# Fitting a minibinder to an Aspergillus C6 finger domain protein

How do you cover an oily surface that has polar and charged groups scattered through it? Nonpolar side chains need close-fitting partners, while polar groups need either water or something to replace it. A largely helical site on a C6 finger domain protein from Aspergillus poses this problem for a 73-residue minibinder. All structures and binding outcomes here come from computation, and none has been measured.

The target sequence, possibly one domain of the protein: MLRGRYMIANFHIGRPYLYKALRIPQHITDHDLEQMRNGLRHAMDWPPVGGIFRKMKSCIPIKFAFCSQFFGQVLLFYCISHHPDPRLRKTLPVGWERWTDEMLRFLEDCAPFSPAVAKDLELLQLLR

The starting binder: MSKQEQAKLIAIAFANSDLVSSLISFVINGDGDPEESKSRQLEALKKKFPDNFEDLKYRVESIWDDLRRSYQP

Predicted complex (target, then binder):
Amino acid sequence: MLRGRYMIANFHIGRPYLYKALRIPQHITDHDLEQMRNGLRHAMDWPPVGGIFRKMKSCIPIKFAFCSQFFGQVLLFYCISHHPDPRLRKTLPVGWERWTDEMLRFLEDCAPFSPAVAKDLELLQLLR
Amino acid sequence: MSKQEQAKLIAIAFANSDLVSSLISFVINGDGDPEESKSRQLEALKKKFPDNFEDLKYRVESIWDDLRRSYQP
Repeated sequence: MLRGRYMIANFHIGRPYLYKALRIPQHITDHDLEQMRNGLRHAMDWPPVGGIFRKMKSCIPIKFAFCSQFFGQVLLFYCISHHPDPRLRKTLPVGWERWTDEMLRFLEDCAPFSPAVAKDLELLQLLR
Repeated sequence: MSKQEQAKLIAIAFANSDLVSSLISFVINGDGDPEESKSRQLEALKKKFPDNFEDLKYRVESIWDDLRRSYQP
């Protein structure tokens, strides 16, 4: 619980730099790139918090909130990975592809019980 | 992908951070009214992301429907 709030807060610190970089990359400084890189590292600090939740027969409310969190983080990684500016693509942390695949598996476990998660997963697989 | 599609995906990703914060807060507090919480999110998203609001609205409504079902036995 406390660790989850800490990780959400750290991700929010990097948000303005991520938005600027993805929308107006020509205004990006080396400082902005470093802040972006740090924010992406924090996004990957989500351990498989739902290890216990992943094995549940049916989804509980908190599990749906985690599905939404992971969807947004994976979507950002894919947007960066497909971005035409190589400076942005190089901010992706080592291990990001494996991490995103693990998050897709978490969504796959929830998708049979959630039309919203199934739709999110479909979009991510299309972008992958 | 087109610039318009890329801009839409970026908007969804950033709107999603606000959505998640509200969802986690609602779940942890446990005593909120889901319709009131959803309405506040939609109002905030319409202000912040007006050009993408219809796509965001559809997603928010879907997620809240799923969340409400998860409380039922």

Each mutant is made from, and compared with, the parent, meaning the best design so far. Target residues are identified as such, and all others belong to the binder.

## Where helices 1 and 3 meet the target

Val27Phe enlarges a helix 1 residue that rests on target Pro61 and Ile62. Does this improve binding? No, the prediction is a large regression. The mutant finds no reliable placement on the target, probably because a space suited to valine cannot hold an aromatic ring.

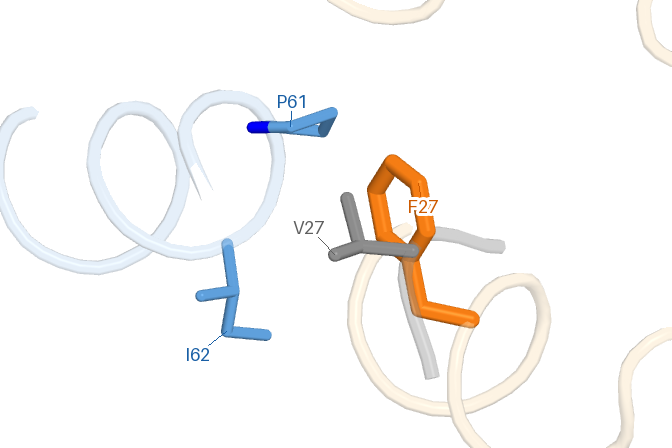
Val27Phe beside target Pro61 and Ile62, with the old side chain in gray, the new in orange and target residues in blue. The close-ups each come from a single predicted structure, whose polar contacts are dashed; the text counts only contacts that most of the models share.

Ser17Glu + Tyr71Gln changes residues that touch target Arg15 and Pro61, respectively. Does it weaken the interaction? No, the modelled interaction is essentially unaffected, and the parent stays. Glu17 forms a salt bridge with target Arg15, and Gln71 still meets the proline. Ser21 loses its hydrogen bond to target His12, so gains and losses may cancel.

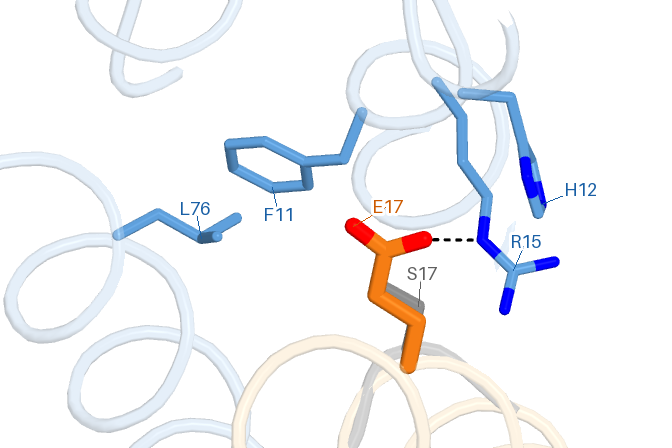
Ser17Glu with target Phe11, His12, Arg15 and Leu76.

Ile10 leans on target Leu22, while Asp66 in helix 3 hydrogen-bonds to target Ser114 and the backbone of target Ala116. Is it correct to say that Ile10Val + Asp66Glu outperforms the parent? No, it is predicted to underperform badly. Val10 keeps its partner and adds target Cys79, but Glu66 loses both hydrogen bonds. The longer acid probably overshoots them, though the two edits are not tested apart.

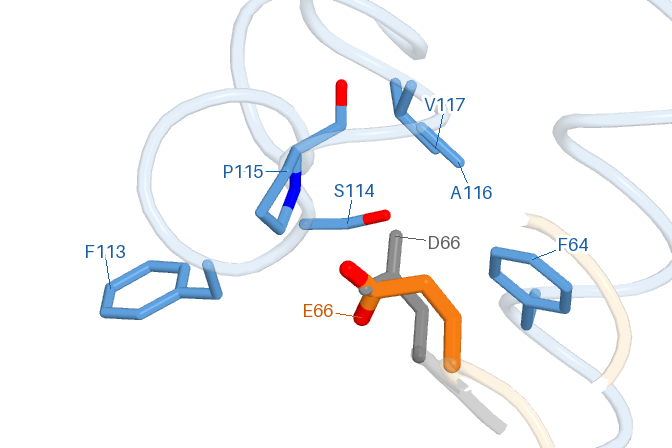
Asp66Glu with target Phe64 and the stretch from Phe113 to Val117.

Ser22 has no lasting contact, Ser62 grazes target Ala116, and Leu67 sits on target Pro61. Does Ser22Ala + Ser62Asp + Leu67Phe weaken or strengthen the association? It weakens it in the model. Asp62 gains a salt bridge to target Lys119, and Phe67 stays on the proline, but Val27 loses touch with that proline. The larger ring may disturb the packing they share.

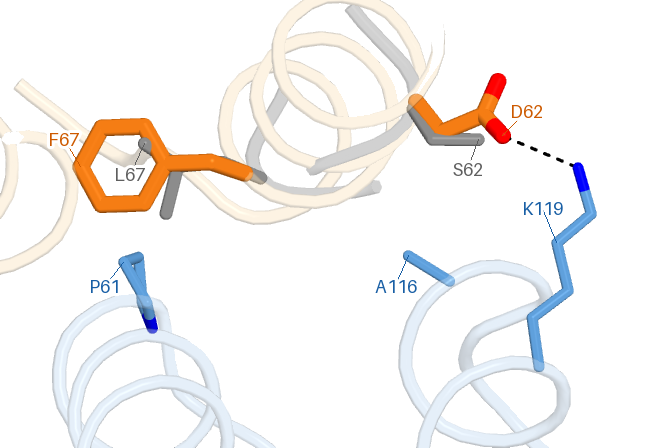
Leu67Phe and Ser62Asp with target Pro61, Ala116 and Lys119.

Leu23Glu + Leu67Ile replaces one leucine that brushes target Ala65 and Ser68 and another that lies on target Pro61. Is this an improvement? No, predicted binding falls sharply, and no trustworthy complex emerges. Partly burying a charge at 23 could be costly, as could moving the branch point at 67.

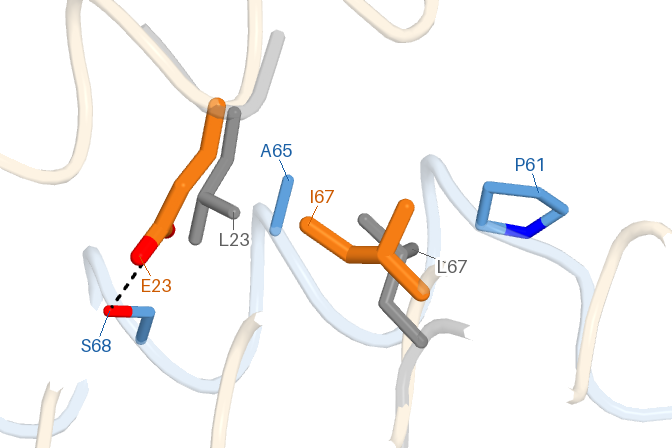
Leu23Glu and Leu67Ile with target Pro61, Ala65 and Ser68.

Ala13 nestles against target Leu75 and Leu76, and Ile24 against target Ile8. Does Ala13Gly + Ile24Val weaken the interaction? Yes, the computed interaction is far weaker, with no dependable bound arrangement. Both edits remove nonpolar surface, and glycine tends to loosen a helix, so either could be responsible.

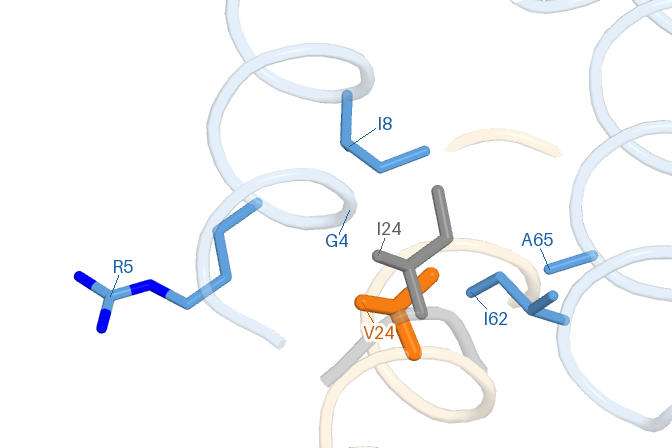
Ile24Val with target Gly4, Arg5, Ile8, Ile62 and Ala65.

Arg59, in helix 3, lies along target Phe71 and forms a salt bridge with target Asp120. Does Arg59Met outperform the parent? No, it is predicted to fall far short, and its position on the target becomes uncertain. Methionine offers a long nonpolar chain but no charge, which suggests that the salt bridge matters.

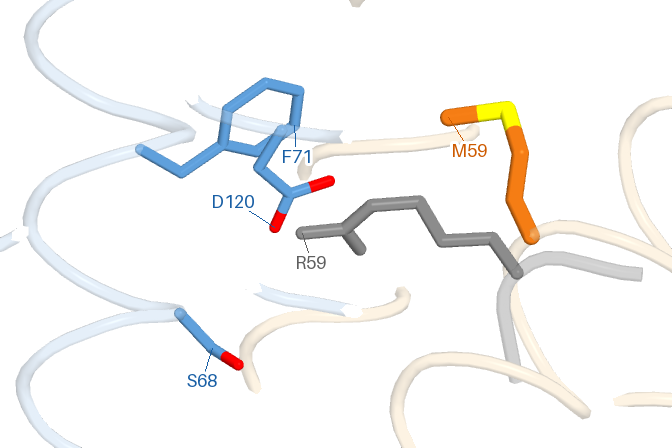
Arg59Met laid onto the parent's pose, with target Ser68, Phe71 and Asp120.

Leu23Val shortens the leucine that brushes target Ala65 and Ser68. Does it weaken or strengthen the association? It is predicted to weaken it. Val23 grazes only the alanine, Ile12 leaves target Phe71, and Asp66 loses its bond to the target backbone. Leucine may help position the binder's helices despite making little direct contact.

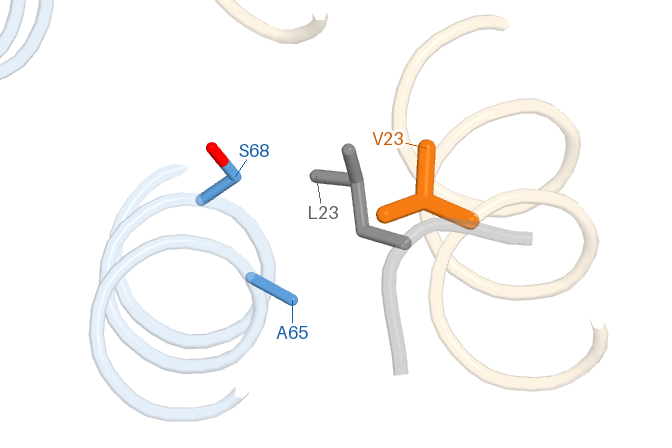
Leu23Val with target Ala65 and Ser68.

Val20Ile adds one carbon to a side chain set against target Ser68 and Gln69. Does binding improve? No, the model shows a large regression and cannot place the binder with confidence. The likely reason is that the helices approach too closely here to admit extra bulk.

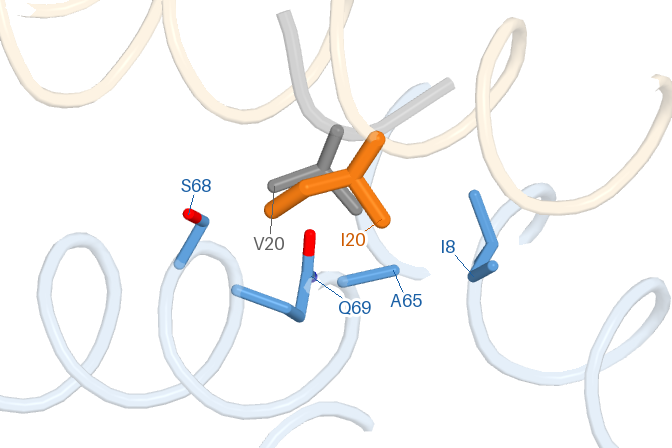
Val20Ile with target Ile8, Ala65, Ser68 and Gln69.

## The first half of helix 1 and the middle of helix 3

Phe14 touches target Arg15, Leu18, Tyr19, Leu22 and Leu76, and its backbone hydrogen-bonds to that arginine. Ser21 bonds to target His12, while Glu36 in helix 2 has no steady partner. Does Phe14Glu + Ser21Glu + Glu36Lys weaken the interaction? No, the predicted interaction tightens greatly, and this mutant becomes the parent.

Glu14 stays against target Tyr19 and forms a salt bridge with target Arg23, while Glu21 and Lys36 make no lasting contact. Charge pairing may suit this arginine-flanked patch better than a large ring does, although no single edit can be given the credit.

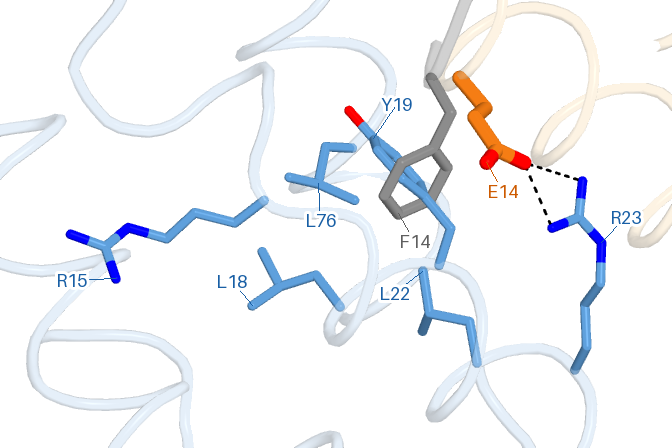
Phe14Glu with target Arg15, Leu18, Tyr19, Leu22, Arg23 and Leu76.

Phe49 lies in a loop without steady target contact, and Ser62 now rests on target Ala116. Is it correct to say that Phe49Tyr + Ser62Pro outperforms the parent? No, predicted performance is on par, and neither edit is kept. Tyr49 skims target Arg23, and Pro62 skims target Ala116 and Lys119. Proline usually strains a helix, and these contacts do not explain its tolerance here.

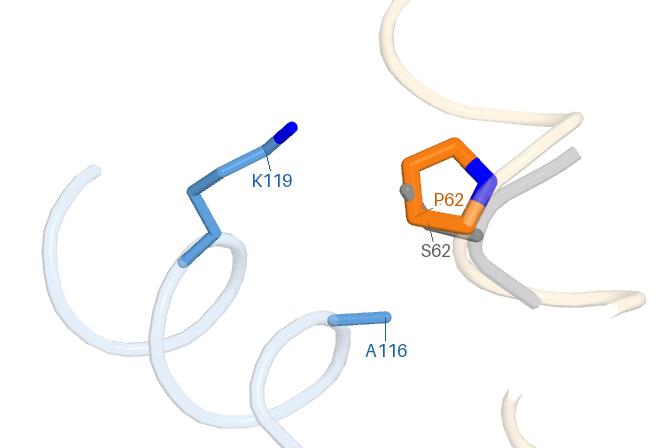
Ser62Pro with target Ala116 and Lys119.

Glu14Met + Ile24Gly + Phe49Val replaces the acid paired with target Arg23, an isoleucine now grazing target Ala65 and Gln69, and the loop phenylalanine. Does it weaken or strengthen the association? It weakens it greatly in the prediction. Met14 touches target Tyr19 and Arg23 but cannot form the salt bridge, Gly24 scarcely reaches target Ile8, and Val49 has no steady partner. Lost charge pairing and a more flexible helix may both contribute.

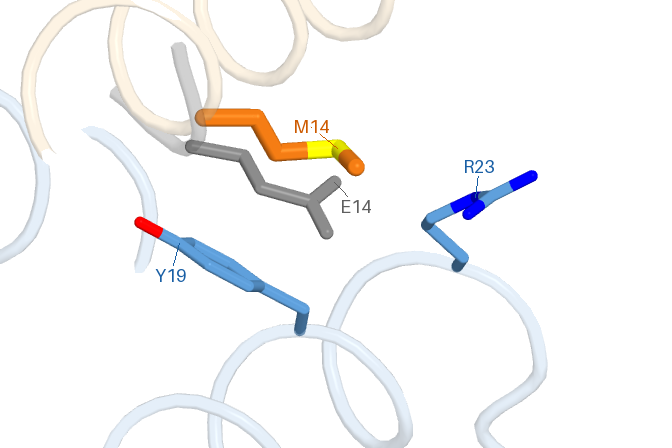
Glu14Met with target Tyr19 and Arg23.

Gln6, near the start of helix 1, only just reaches target Cys79, His83 and Pro84. Does Gln6Phe represent an improvement? Yes, predicted binding improves, and the edit joins the parent. Phe6 settles against target Cys79 and His83, and Leu9 shifts from target Tyr78 to target Leu123. A flat ring probably covers the cysteine and histidine better than a flexible amide can.

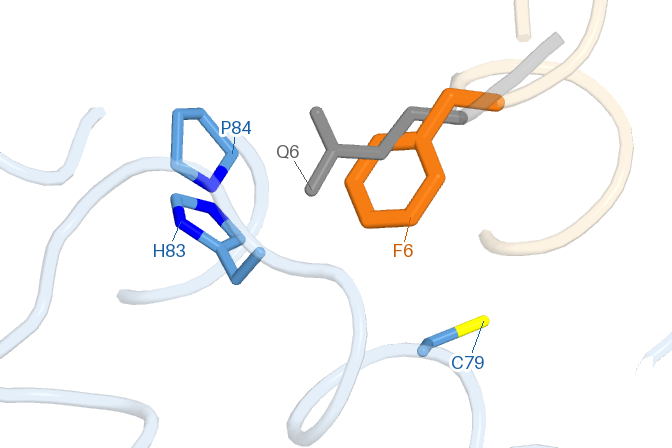
Gln6Phe with target Cys79, His83 and Pro84.

Asp18 has no steady contact in this parent, and Ile63 lightly touches target Ser68 and Ala116. Does Asp18Lys + Ile63Pro weaken the interaction? Yes, by a wide predicted margin. Lys18 finds no partner, and Pro63 lies on target Ala116, so the contacts explain little. Proline may distort helix 3 at this position, or lysine may be unwelcome near target Arg15.

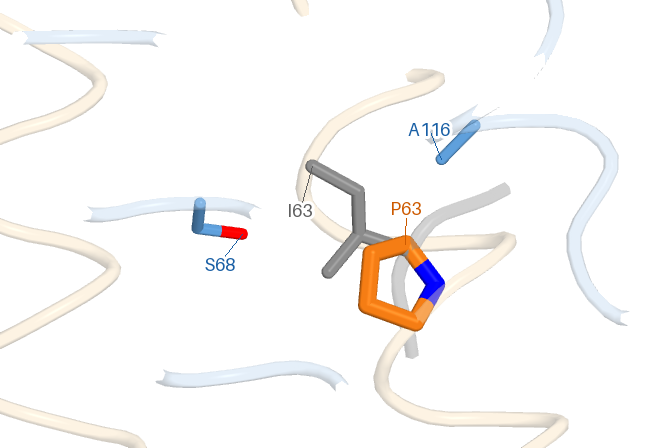
Ile63Pro with target Ser68 and Ala116.

Ile12 covers target Phe71 and Leu75. Is it fair to say that Ile12Glu outperforms the parent? No, it is computed to do far worse. Glu12 keeps only the contact with target Leu75, which Leu9 loses. A carboxylate on this oily patch probably gives up water without gaining a charged partner.

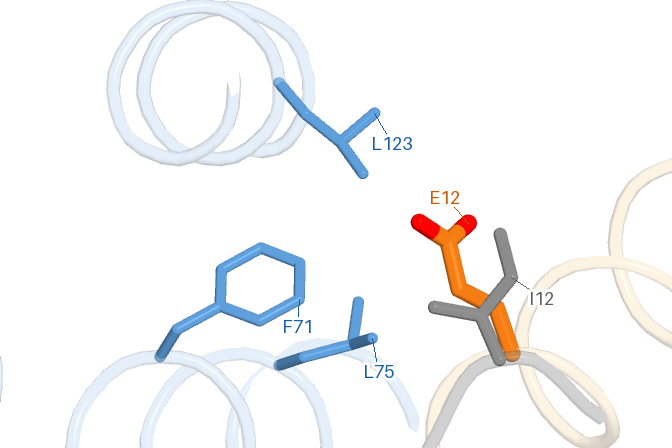
Ile12Glu with target Phe71, Leu75 and Leu123.

## Along helix 1 and at the end of helix 3

Ser17 now hydrogen-bonds to target His12 and Arg15, and Ser70 touches target Pro61 and Phe64. Does Ser17Glu + Ser70Leu weaken or strengthen the association? It is predicted to strengthen it, and both edits pass into the parent.

Glu17 hydrogen-bonds to target Tyr19 and to the backbone of target Ile13 and Gly14. Leu70 brings more nonpolar surface to the proline and phenylalanine, and Ile63 gains contact with target Phe64 and Ala116. Ser17Glu gave no net gain in its earlier pairing, so the benefit may come from Leu70, from the glutamate's changed surroundings, or from both.

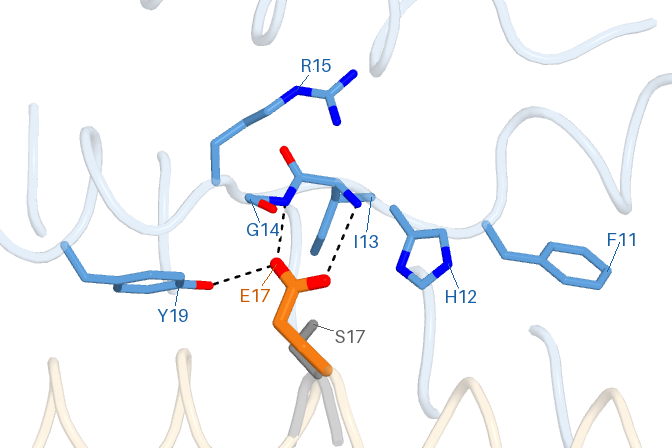
Ser17Glu with target Phe11 through Arg15 and Tyr19.

Ile12 covers target Phe71 and Leu75, Asn16 bonds to the backbone of target Ser68, and Arg59 engages target Phe71 and Asp120. Is Ile12Tyr + Asn16Tyr + Arg59Asp an improvement? No, it is a large predicted regression, with no credible docked structure. The two rings may crowd the interface, and the new acid may repel target Asp120. The Arg59Met result suggests that losing the arginine could be enough.

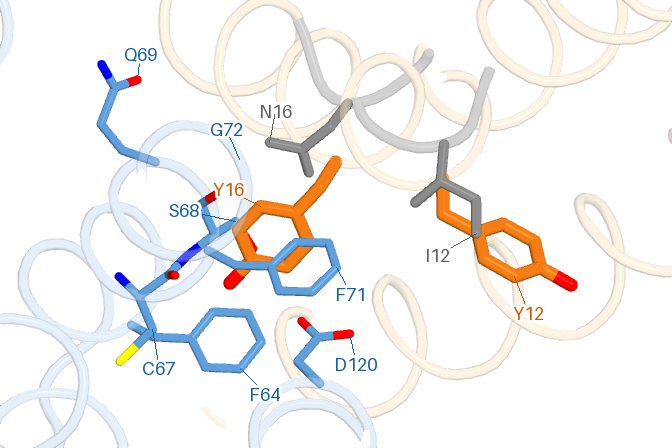
Asn16Tyr and Ile12Tyr laid onto the parent's pose, with target residues including Ser68, Phe71, Gly72 and Asp120.

Val20 sits against target Ser68 and Gln69, and Ile28 against target Ile8 and Ile62. Does Val20Ala + Ile28Leu weaken the interaction? No, predicted binding is essentially unchanged, and the parent stays. Ala20 keeps both contacts, while Leu28 meets target Met1 and Ile62. Taken with Val20Ile, this suggests that position 20 tolerates shrinking more readily than growing.

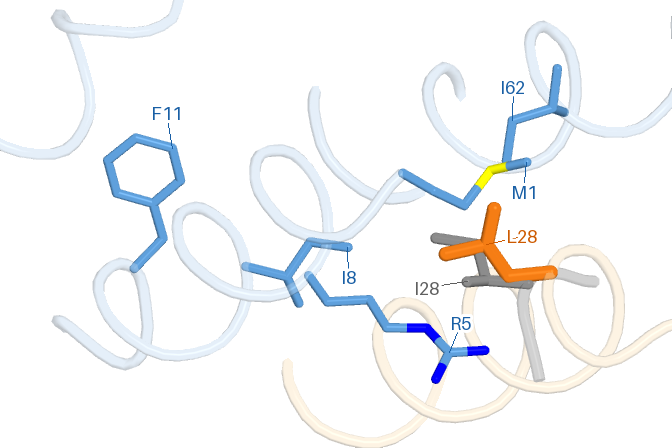
Ile28Leu with target Met1, Arg5, Ile8, Phe11 and Ile62.

Leu70Lys puts a charge on the residue that covers target Pro61 and Phe64. Does the mutant outperform the parent? No, it underperforms in the model. Lys70 leaves both partners to hydrogen-bond with the backbone of target Phe113, and Ile63 loses target Phe64. The new bond apparently does not repay the lost nonpolar packing.

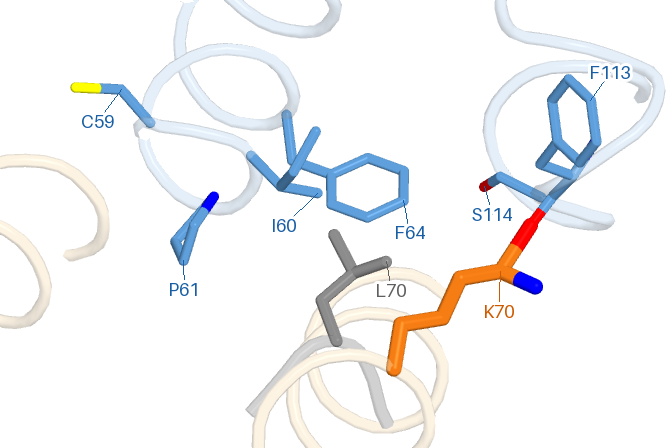
Leu70Lys with target residues including Pro61, Phe64 and Phe113.

## The interface as a whole

The best design carries Gln6Phe + Phe14Glu + Ser17Glu + Ser21Glu + Glu36Lys + Ser70Leu. It is predicted to bind far better than the starting binder, and its interface is modelled with confidence.

Its sequence: MSKQEFAKLIAIAEANEDLVESLISFVINGDGDPEKSKSRQLEALKKKFPDNFEDLKYRVESIWDDLRRLYQP

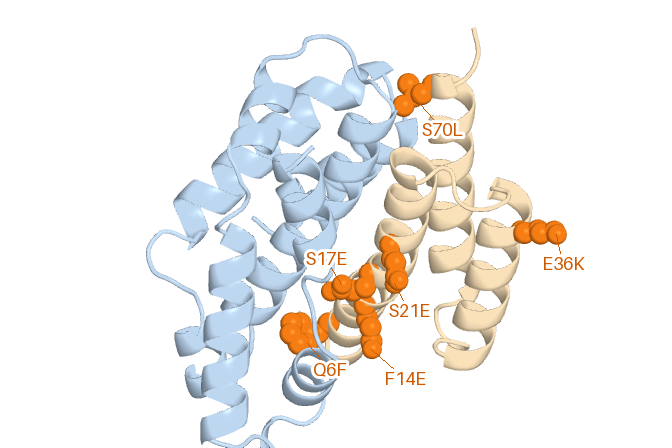
The final complex, with the target in pale blue, the binder in pale orange and side chains that differ from the start as orange spheres.

What does this target want from a binder? The predictions favor nonpolar side chains over two patches. On one, Phe6 covers target Cys79 and His83, while Leu9, Ile12 and Ala13 gather around target Leu75. On the other, Val27, Ile63, Leu67 and Leu70 cover the surface formed by target Pro61, Ile62 and Phe64. Between them, position 20 is best kept small and position 23 left as leucine.

They also favor polar side chains with the charge and reach to meet a particular partner: Arg59 for target Asp120, Glu14 for target Arg23, Glu17 for the target backbone at Ile13 and Gly14, and Asp66 for target Ser114 and Ala116. Of these, only Arg59 is tested by a lone edit.

The predictions argue against extra bulk at 20 or 27, an acid at 12, lysine at 70 and removal of the arginine at 59. With less certainty, since these edits come in combinations, they also disfavor glycine at 13 or 24, proline at 63, a longer acid at 66 and replacement of the leucine at 67.